# Antibody side chains at the surface of a PAS domain

The target is a bacterial PAS domain S-box protein, possibly one domain of a longer chain. Its binding site spans strands, loops and helices, mixing charged and hydrophobic side chains.

Target sequence: MQNELLSEAILDQIADAVIYADRSGDIARWNRASVAMFGFSSEEALGQRLDLIIPEHLRAPHWRGFDAAMSTAVMKLQGRPTLTQALHKSGRKLYVEMTFALVKGDDDNVLGAVAMARDVTERIERERSAARTT

Starting antibody Fv, heavy and light chains: VH: QVQLVQSGAEVKKPGASVKVSCKASGYTFTYYYINWMRQAPGQGLEWMGWIYPLVGVAKYADKFQGRVTFTLDTSISTAYMELSRLRSDDTAVYYCARKDYDLNGLDYWGQGTLVTVSS VL: DVVMTQSPLSLPVTLGQPASISCRSSQSLPKSGRPPKLHWYLQKPGQSPQLLIYKVSNRASGVPDRFSGSGSGTDFTLKISRVEAEDVGVYYCMQNTHYPPTFGQGTKLEIK

The predicted pose of the binder on its target:
Amino acid sequence: MQNELLSEAILDQIADAVIYADRSGDIARWNRASVAMFGFSSEEALGQRLDLIIPEHLRAPHWRGFDAAMSTAVMKLQGRPTLTQALHKSGRKLYVEMTFALVKGDDDNVLGAVAMARDVTERIERERSAARTT
Amino acid sequence: QVQLVQSGAEVKKPGASVKVSCKASGYTFTYYYINWMRQAPGQGLEWMGWIYPLVGVAKYADKFQGRVTFTLDTSISTAYMELSRLRSDDTAVYYCARKDYDLNGLDYWGQGTLVTVSS
Amino acid sequence: DVVMTQSPLSLPVTLGQPASISCRSSQSLPKSGRPPKLHWYLQKPGQSPQLLIYKVSNRASGVPDRFSGSGSGTDFTLKISRVEAEDVGVYYCMQNTHYPPTFGQGTKLEIK
């Protein structure tokens, strides 16, 4: 039985969202946790731009950073959890902690980027609510 | 040099299936999308979908969902397109093309495969 | 789906004269700090399409500098500064900014 099947099962059953985008920023992997977190099915997300889940005011900065990483083969935030905002399919705002890595081929060609995301919306909203009551 | 070579012309009856091959050479096959297009006689180009060998996923245009299947044999750097339940309006030249991940354009195309569906 | 409308559909040109082809999209092809994914292809008689211009204005490898692309929003243009006999064929624009990718209907360039 094939290592490909096990690898696919692992990616789909990991608790955090896993998103892979090619060098153009088009989504090429969208696991089960991504469906649950963002509300878009795999059929809806594959082939779409990352804009799908990025609030409009964050899109230009995101693409500048993404394109710099693709051209320089360096990701400044690699491995470092980063808090940012995202959008659910319904339009609901999400707060997510993300980690990023470049995916490279045999010749150190950058093939794309992978992100893992954890929904921290409940924690952030709790912290804001607590600040208001003091 | 990058090259995509497709299988030869086919004549089919309505209701049959056709499988077109696209053999790639001159680059790392798994790193690039293969897109499939068709062109009916005297008409323009129509996108059918893509397959991405690196991750093993395919996306099909809504019009063809349920009738078209893209597959791969990475050991021979070959992509396949199978179209089922053929109709006369499926008569067209079918093209595979590579999407360059920096340009985002379809930079190399196969020579095309004429599929004729006639009763 | 985004409809790409080319004009003219037929373009007879005197050898050595300029030519211009328009491509209009039914929806804006917005930038998010990046050029839109709008490409131009040439299909010479009896041949497969070949990439001419990618991302609005960038020439593909081996494409002569007499070809140029421009535009934004919904309006895009391919220009040929001096038409040569080898430029005969059908020109297609294609957008891949919005899913699904779509092609224009083509512009047939002929020497008159």

Numbering runs sequentially along each chain shown. The site includes target Y20 to R29, E43 to R49, R59 to D67 and V103 to L111. Each mutant is built on the working design, the best one so far, and compared with it. All structures and outcomes here are predictions, with no measurements behind them.

## 1. Heavy Y33→F

The model suggests that heavy Y33→F leaves affinity lower than before. In CDR-H1, the tyrosine rests against target D22 and hydrogen-bonds to it. Phenylalanine keeps the ring but lacks the hydroxyl, so the missing bond is a likely cause, although the mutant cannot be placed reliably. The starting design stays.

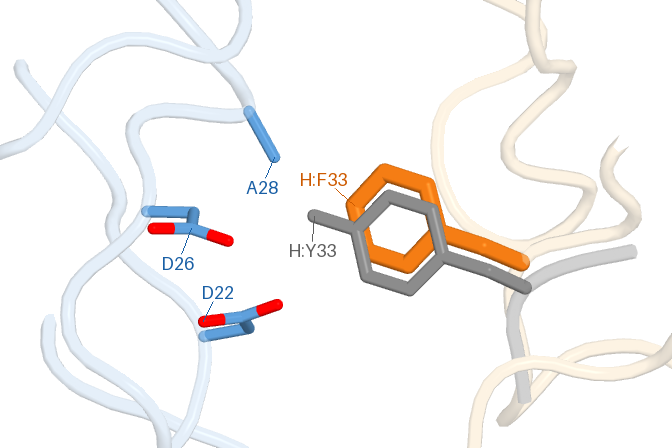
Heavy Y33→F beside target D22, D26 and A28, with the old side chain gray, the new one orange and target residues blue. The close-ups each come from a single predicted structure, whose polar contacts are dashed; only those that persist from model to model count as bonds in the text.

## 2. Heavy Y101→Q

The heavy Y101→Q mutant shows a large increase in predicted affinity. The CDR-H3 tyrosine lies against target R23, whereas glutamine contacts target D22 and hydrogen-bonds to the R23 backbone. A slimmer, flexible amide probably fits this polar loop better, even though heavy N104 loses its hydrogen bond to target S24. This becomes the working design.

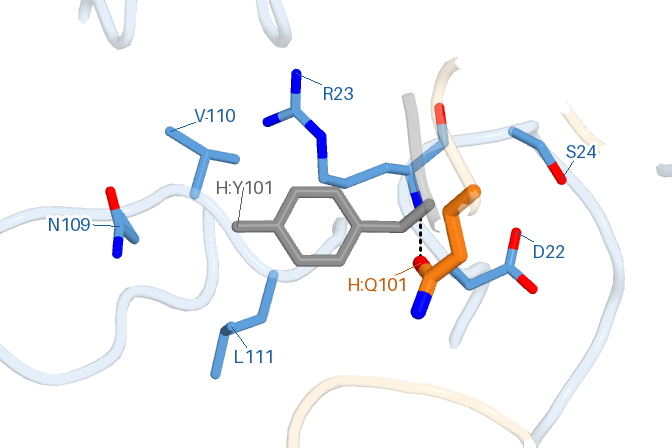
Heavy Y101→Q with target D22, R23, S24 and N109.

## 3. Light P30→E/T97→R

With the working design as baseline, light P30→E/T97→R sharply lowers predicted affinity. Beforehand, light P30 in CDR-L1 grazes target R49, and the backbone of light T97 in CDR-L3 hydrogen-bonds to it. The mutant has no dependable pose. Removing proline might loosen the loop, and arginine might repel target R49, but the effects cannot be separated. Neither swap is kept.

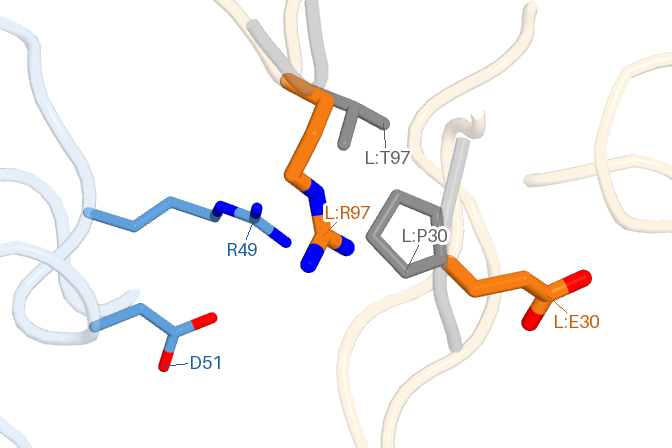
Light P30→E/T97→R laid onto the earlier design's pose, near target R49 and D51.

## 4. Heavy L54→Y/light K31→S

For heavy L54→Y/light K31→S, predicted affinity goes up. In CDR-H2, leucine touches target L111, while the larger tyrosine covers both V103 and L111, a plausible gain in hydrophobic packing. Heavy Y52 also gains packing and a hydrogen bond with target Y20, and heavy K59 gains a salt bridge with target E43. Light position 31, in CDR-L1, makes no lasting contact with either side chain. The contacts point toward the heavy swap without isolating it, and both are carried forward.

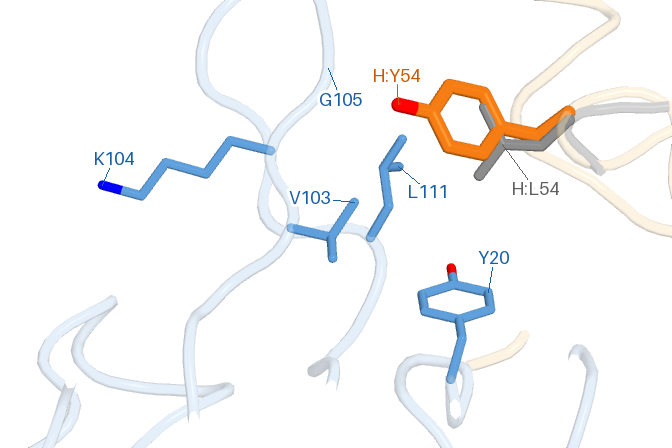
Heavy L54→Y with target Y20, V103 and L111.

## 5. Heavy Y31→K

The model suggests that heavy Y31→K weakens binding. This CDR-H1 tyrosine lies across target G105, D107, N109 and L111, and hydrogen-bonds to D107 and the D106 backbone. Lysine keeps only the L111 contact. Heavy Y52 also lets go of target Y20, and heavy Y54 of target V103. A positive charge looks suitable for an acidic loop, yet apparently cannot replace the ring and hydroxyl. Tyrosine stays.

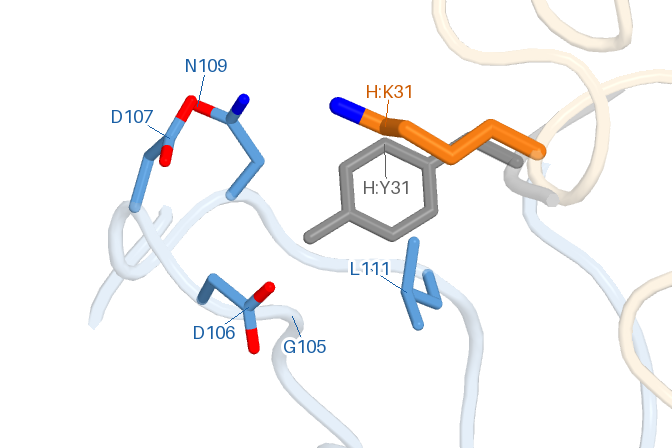
Heavy Y31→K with target G105, D106, D107, N109 and L111.

## 6. Light T97→D

The light T97→D mutant about matches the working design in predicted affinity. Both residues hydrogen-bond to target R49 through their backbone, which may explain the tolerance. Heavy W50 gains contact with target L46, while heavy Y52 loses its hold on target Y20. The swap is not kept.

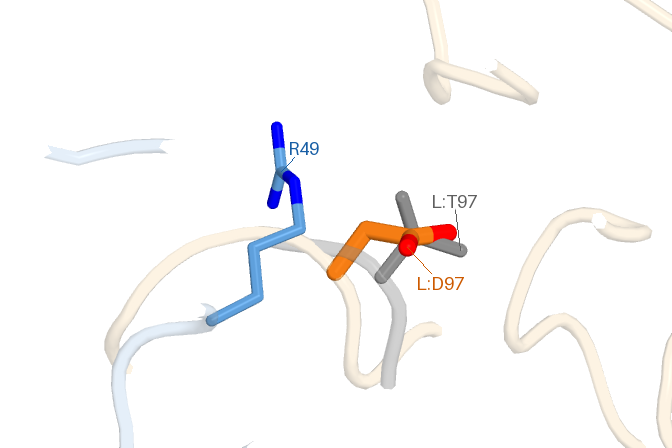
Light T97→D beside target R49.

## 7. Heavy Y31→R/Y33→F

Against the working design, heavy Y31→R/Y33→F greatly lowers predicted affinity. The two tyrosines hydrogen-bond to separate patches, heavy Y31 to target D106 and D107, and heavy Y33 to target D22. No trustworthy pose emerges, so the new contacts are unknown. Disturbing both patches probably explains the drop, consistent with mutants 1 and 5. Both swaps are discarded.

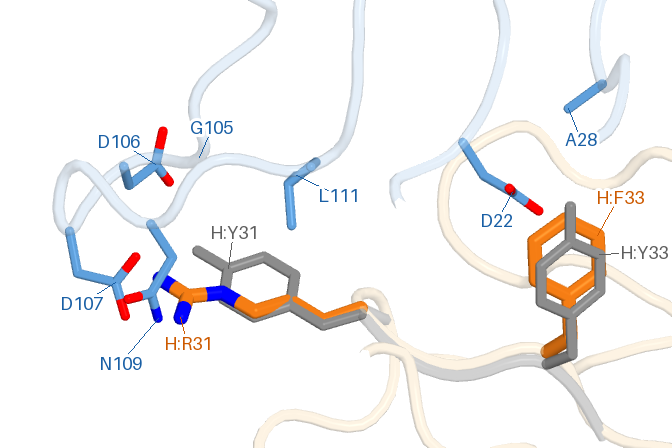
Heavy Y31→R/Y33→F laid onto the earlier design's pose, with target D22, D106, D107 and L111.

## 8. Heavy Y31→F/light R34→N

For heavy Y31→F/light R34→N, predicted affinity falls steeply. Phenylalanine still meets target G105 and L111 but loses the tyrosine's hydrogen bonds. In CDR-L1, light R34 forms a salt bridge with target D67, leans on target W63 and hydrogen-bonds to the target S24 backbone; the shorter, neutral asparagine only brushes D67. Heavy Y54 also loses target V103, and light K37 now sits near the like charge of target R49. Either swap could be costly, and neither is kept.

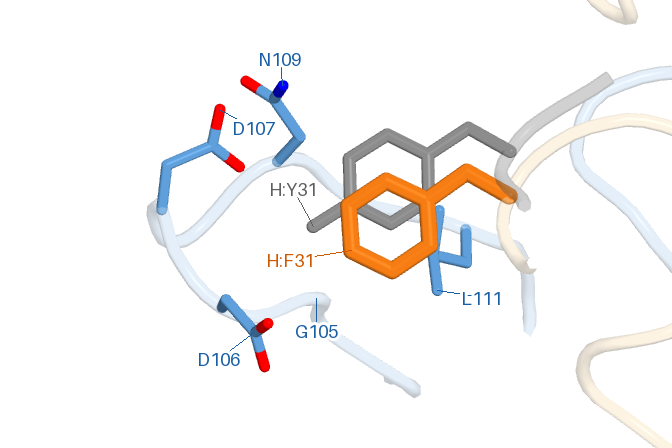
Heavy Y31→F with target G105, D106, D107 and L111.

## 9. Light S32→R

The model suggests that light S32→R leaves affinity lower than before. This CDR-L1 serine makes only glancing contact with target D51, R59, A60 and W63. Arginine reaches target E56 for a salt bridge but also approaches the positive target R59. Repulsion, or the cost of accommodating a long side chain, may outweigh the new pairing. Serine stays.

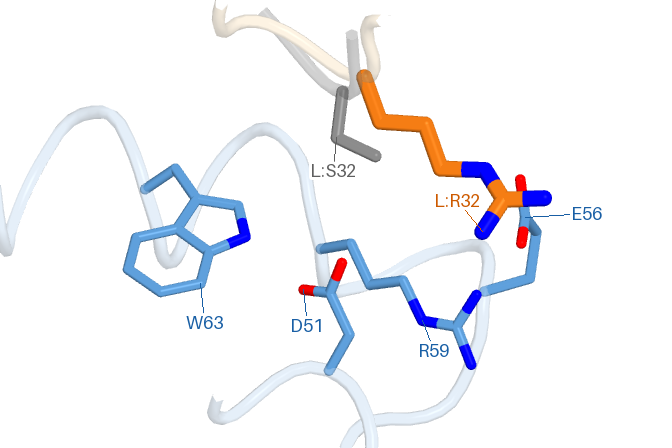
Light S32→R with target D51, E56, R59 and W63.

## 10. Heavy Y31→L/light S32→K

The heavy Y31→L/light S32→K mutant shows a large decrease in predicted affinity. Leucine retains target L111 but none of the tyrosine's hydrogen bonds, while lysine trades serine's faint contacts for a salt bridge with target E56. The antibody shifts on the target, and heavy Y52 and Y54 lose target Y20 and V103, respectively. These losses resemble mutant 5, suggesting a role for the heavy swap, though lysine may contribute. The working design is unchanged.

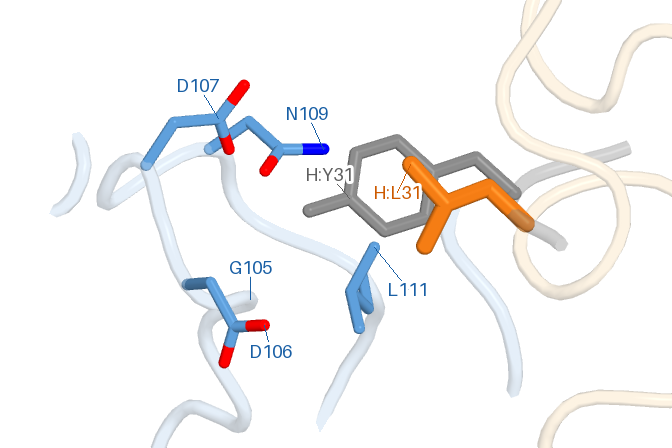
Heavy Y31→L with target G105, D106, D107 and L111.

## 11. Light K37→R

With the working design as baseline, light K37→R raises predicted affinity. The CDR-L1 lysine forms a salt bridge with target D26. Arginine preserves it, adds a hydrogen bond to the target S24 backbone and lies against target R49. Its broad guanidinium group can serve several partners, which seems to outweigh having light R37 and R34 near the positive R49. Heavy D62 also ceases to sit near the like charge of target E43, while heavy Y52 loses target Y20. The swap is carried forward.

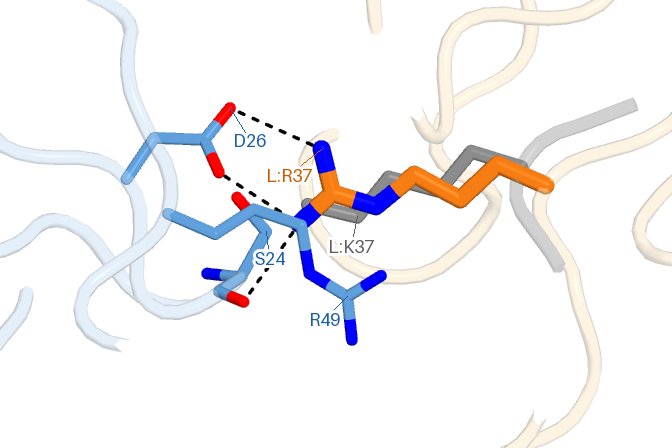
Light K37→R with target S24, D26 and R49.

## 12. Heavy Y33→F

For heavy Y33→F on this working design, predicted affinity drops sharply. Phenylalanine gives up both the hydrogen bond and the packing with target D22, touching target G47 instead. Heavy Y31 loses target G105 and its hydrogen bonds to target D106 and D107, although heavy W50 gains target L46. The hydroxyl of heavy Y33 may therefore help position the rest of CDR-H1. Tyrosine is retained.

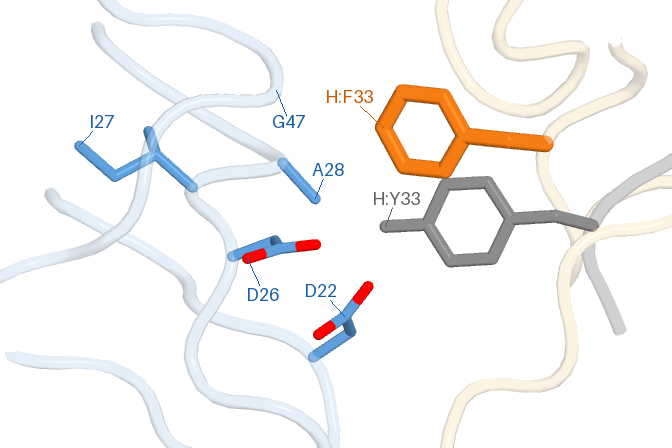
Heavy Y33→F with target D22, D26, A28 and G47.

## 13. Light T97→D

The model suggests that light T97→D, now alongside light R37, leaves affinity about where it was. Threonine here only skims target R49, whereas aspartate forms a salt bridge with it. Light R34 is no longer close to R49, and heavy K59 gains a hydrogen bond to the target L46 backbone. These favorable-looking contacts do not explain the flat result; the cost of stripping water from the charges may offset them. The swap is not adopted.

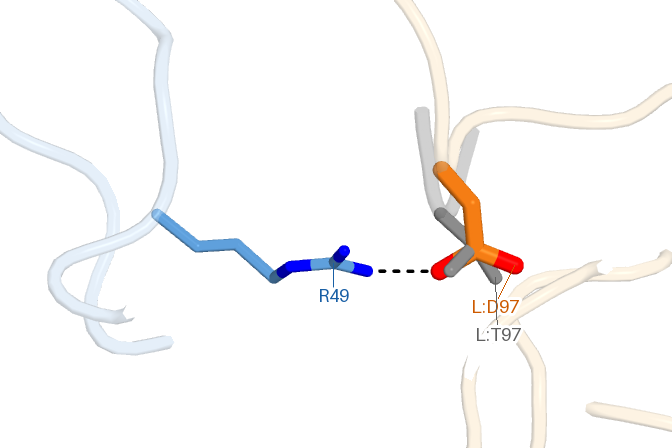
Light T97→D next to target R49.

## 14. Light S32→V

The light S32→V mutant roughly equals the working design in predicted affinity. Serine grazes target R59, A60 and W63, while valine settles against R59 and A60. This modest nonpolar contact apparently adds little, though it avoids the added charge of mutant 9. Serine remains.

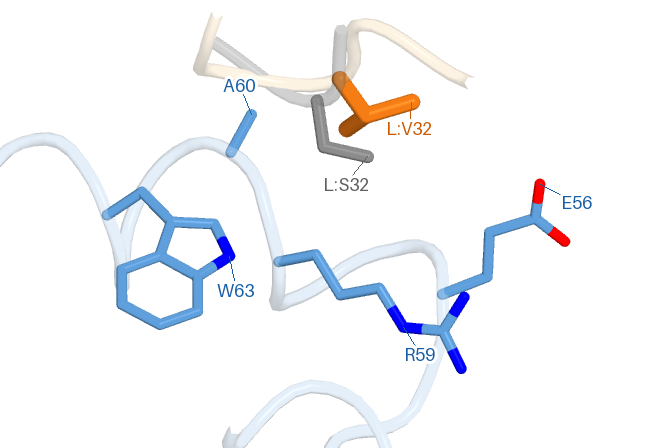
Light S32→V with target E56, R59, A60 and W63.

## 15. Heavy Q101→R/light Y99→D

Against the working design, heavy Q101→R/light Y99→D keeps predicted affinity near baseline. Glutamine contacts target D22; arginine instead lies against the like-charged target R23, hydrogen-bonds to target N109 and bonds through its backbone to target S24. In CDR-L3, tyrosine's slight contact with target Q48 gives way to aspartate against target G47.

Heavy K59 and N104 gain hydrogen bonds to target L46 and S24, respectively, but packing is lost between heavy V57 and K59 and target L46, and between light R37 and target R49. Gains and losses may cancel, and each swap's own effect is unknown. Neither is kept.

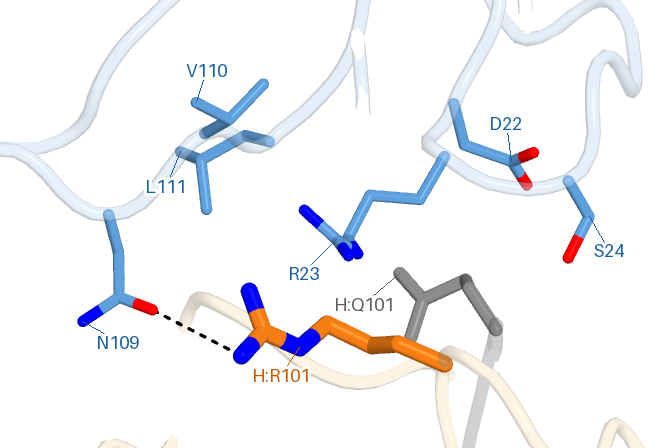
Heavy Q101→R with target D22, R23, S24 and N109.

## What the target wants from a binder

The best design in the series is mutant 11, carrying heavy L54→Y/Y101→Q and light K31→S/K37→R. It is predicted to bind far better than the start, with a confidently modelled interface.

Final sequences: VH: QVQLVQSGAEVKKPGASVKVSCKASGYTFTYYYINWMRQAPGQGLEWMGWIYPYVGVAKYADKFQGRVTFTLDTSISTAYMELSRLRSDDTAVYYCARKDQDLNGLDYWGQGTLVTVSS VL: DVVMTQSPLSLPVTLGQPASISCRSSQSLPSSGRPPRLHWYLQKPGQSPQLLIYKVSNRASGVPDRFSGSGSGTDFTLKISRVEAEDVGVYYCMQNTHYPPTFGQGTKLEIK

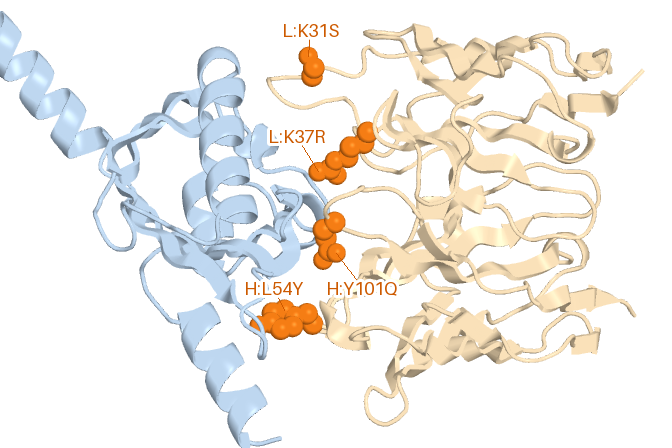
The whole final complex, with the target pale blue, the binder pale orange and side chains that differ from the start as orange spheres.

On the heavy chain, the predictions favor tyrosine at positions 31 and 33, combining packing with hydrogen bonds to target D106 and D107 and to target D22, respectively. They prefer glutamine to tyrosine at heavy 101. Tyrosine at heavy 54 appears to suit target V103 and L111, although it is assessed only together with light K31→S.

On the light chain, they favor arginine at 37, joining target D26 to the target S24 backbone. Light R34, reaching target S24, W63 and D67, also seems worth preserving, though the evidence comes from a double swap. Valine at light 32 and aspartate at light 97 are tolerated without benefit.

The predictions argue against removing the hydroxyl at heavy 33, replacing the tyrosine at heavy 31, or placing arginine at light 32 beside target R59. A new salt bridge alone does not raise predicted affinity here. The favored designs keep the CDR-H1 hydrogen bonds and the pairing with target D26, and add contacts around them.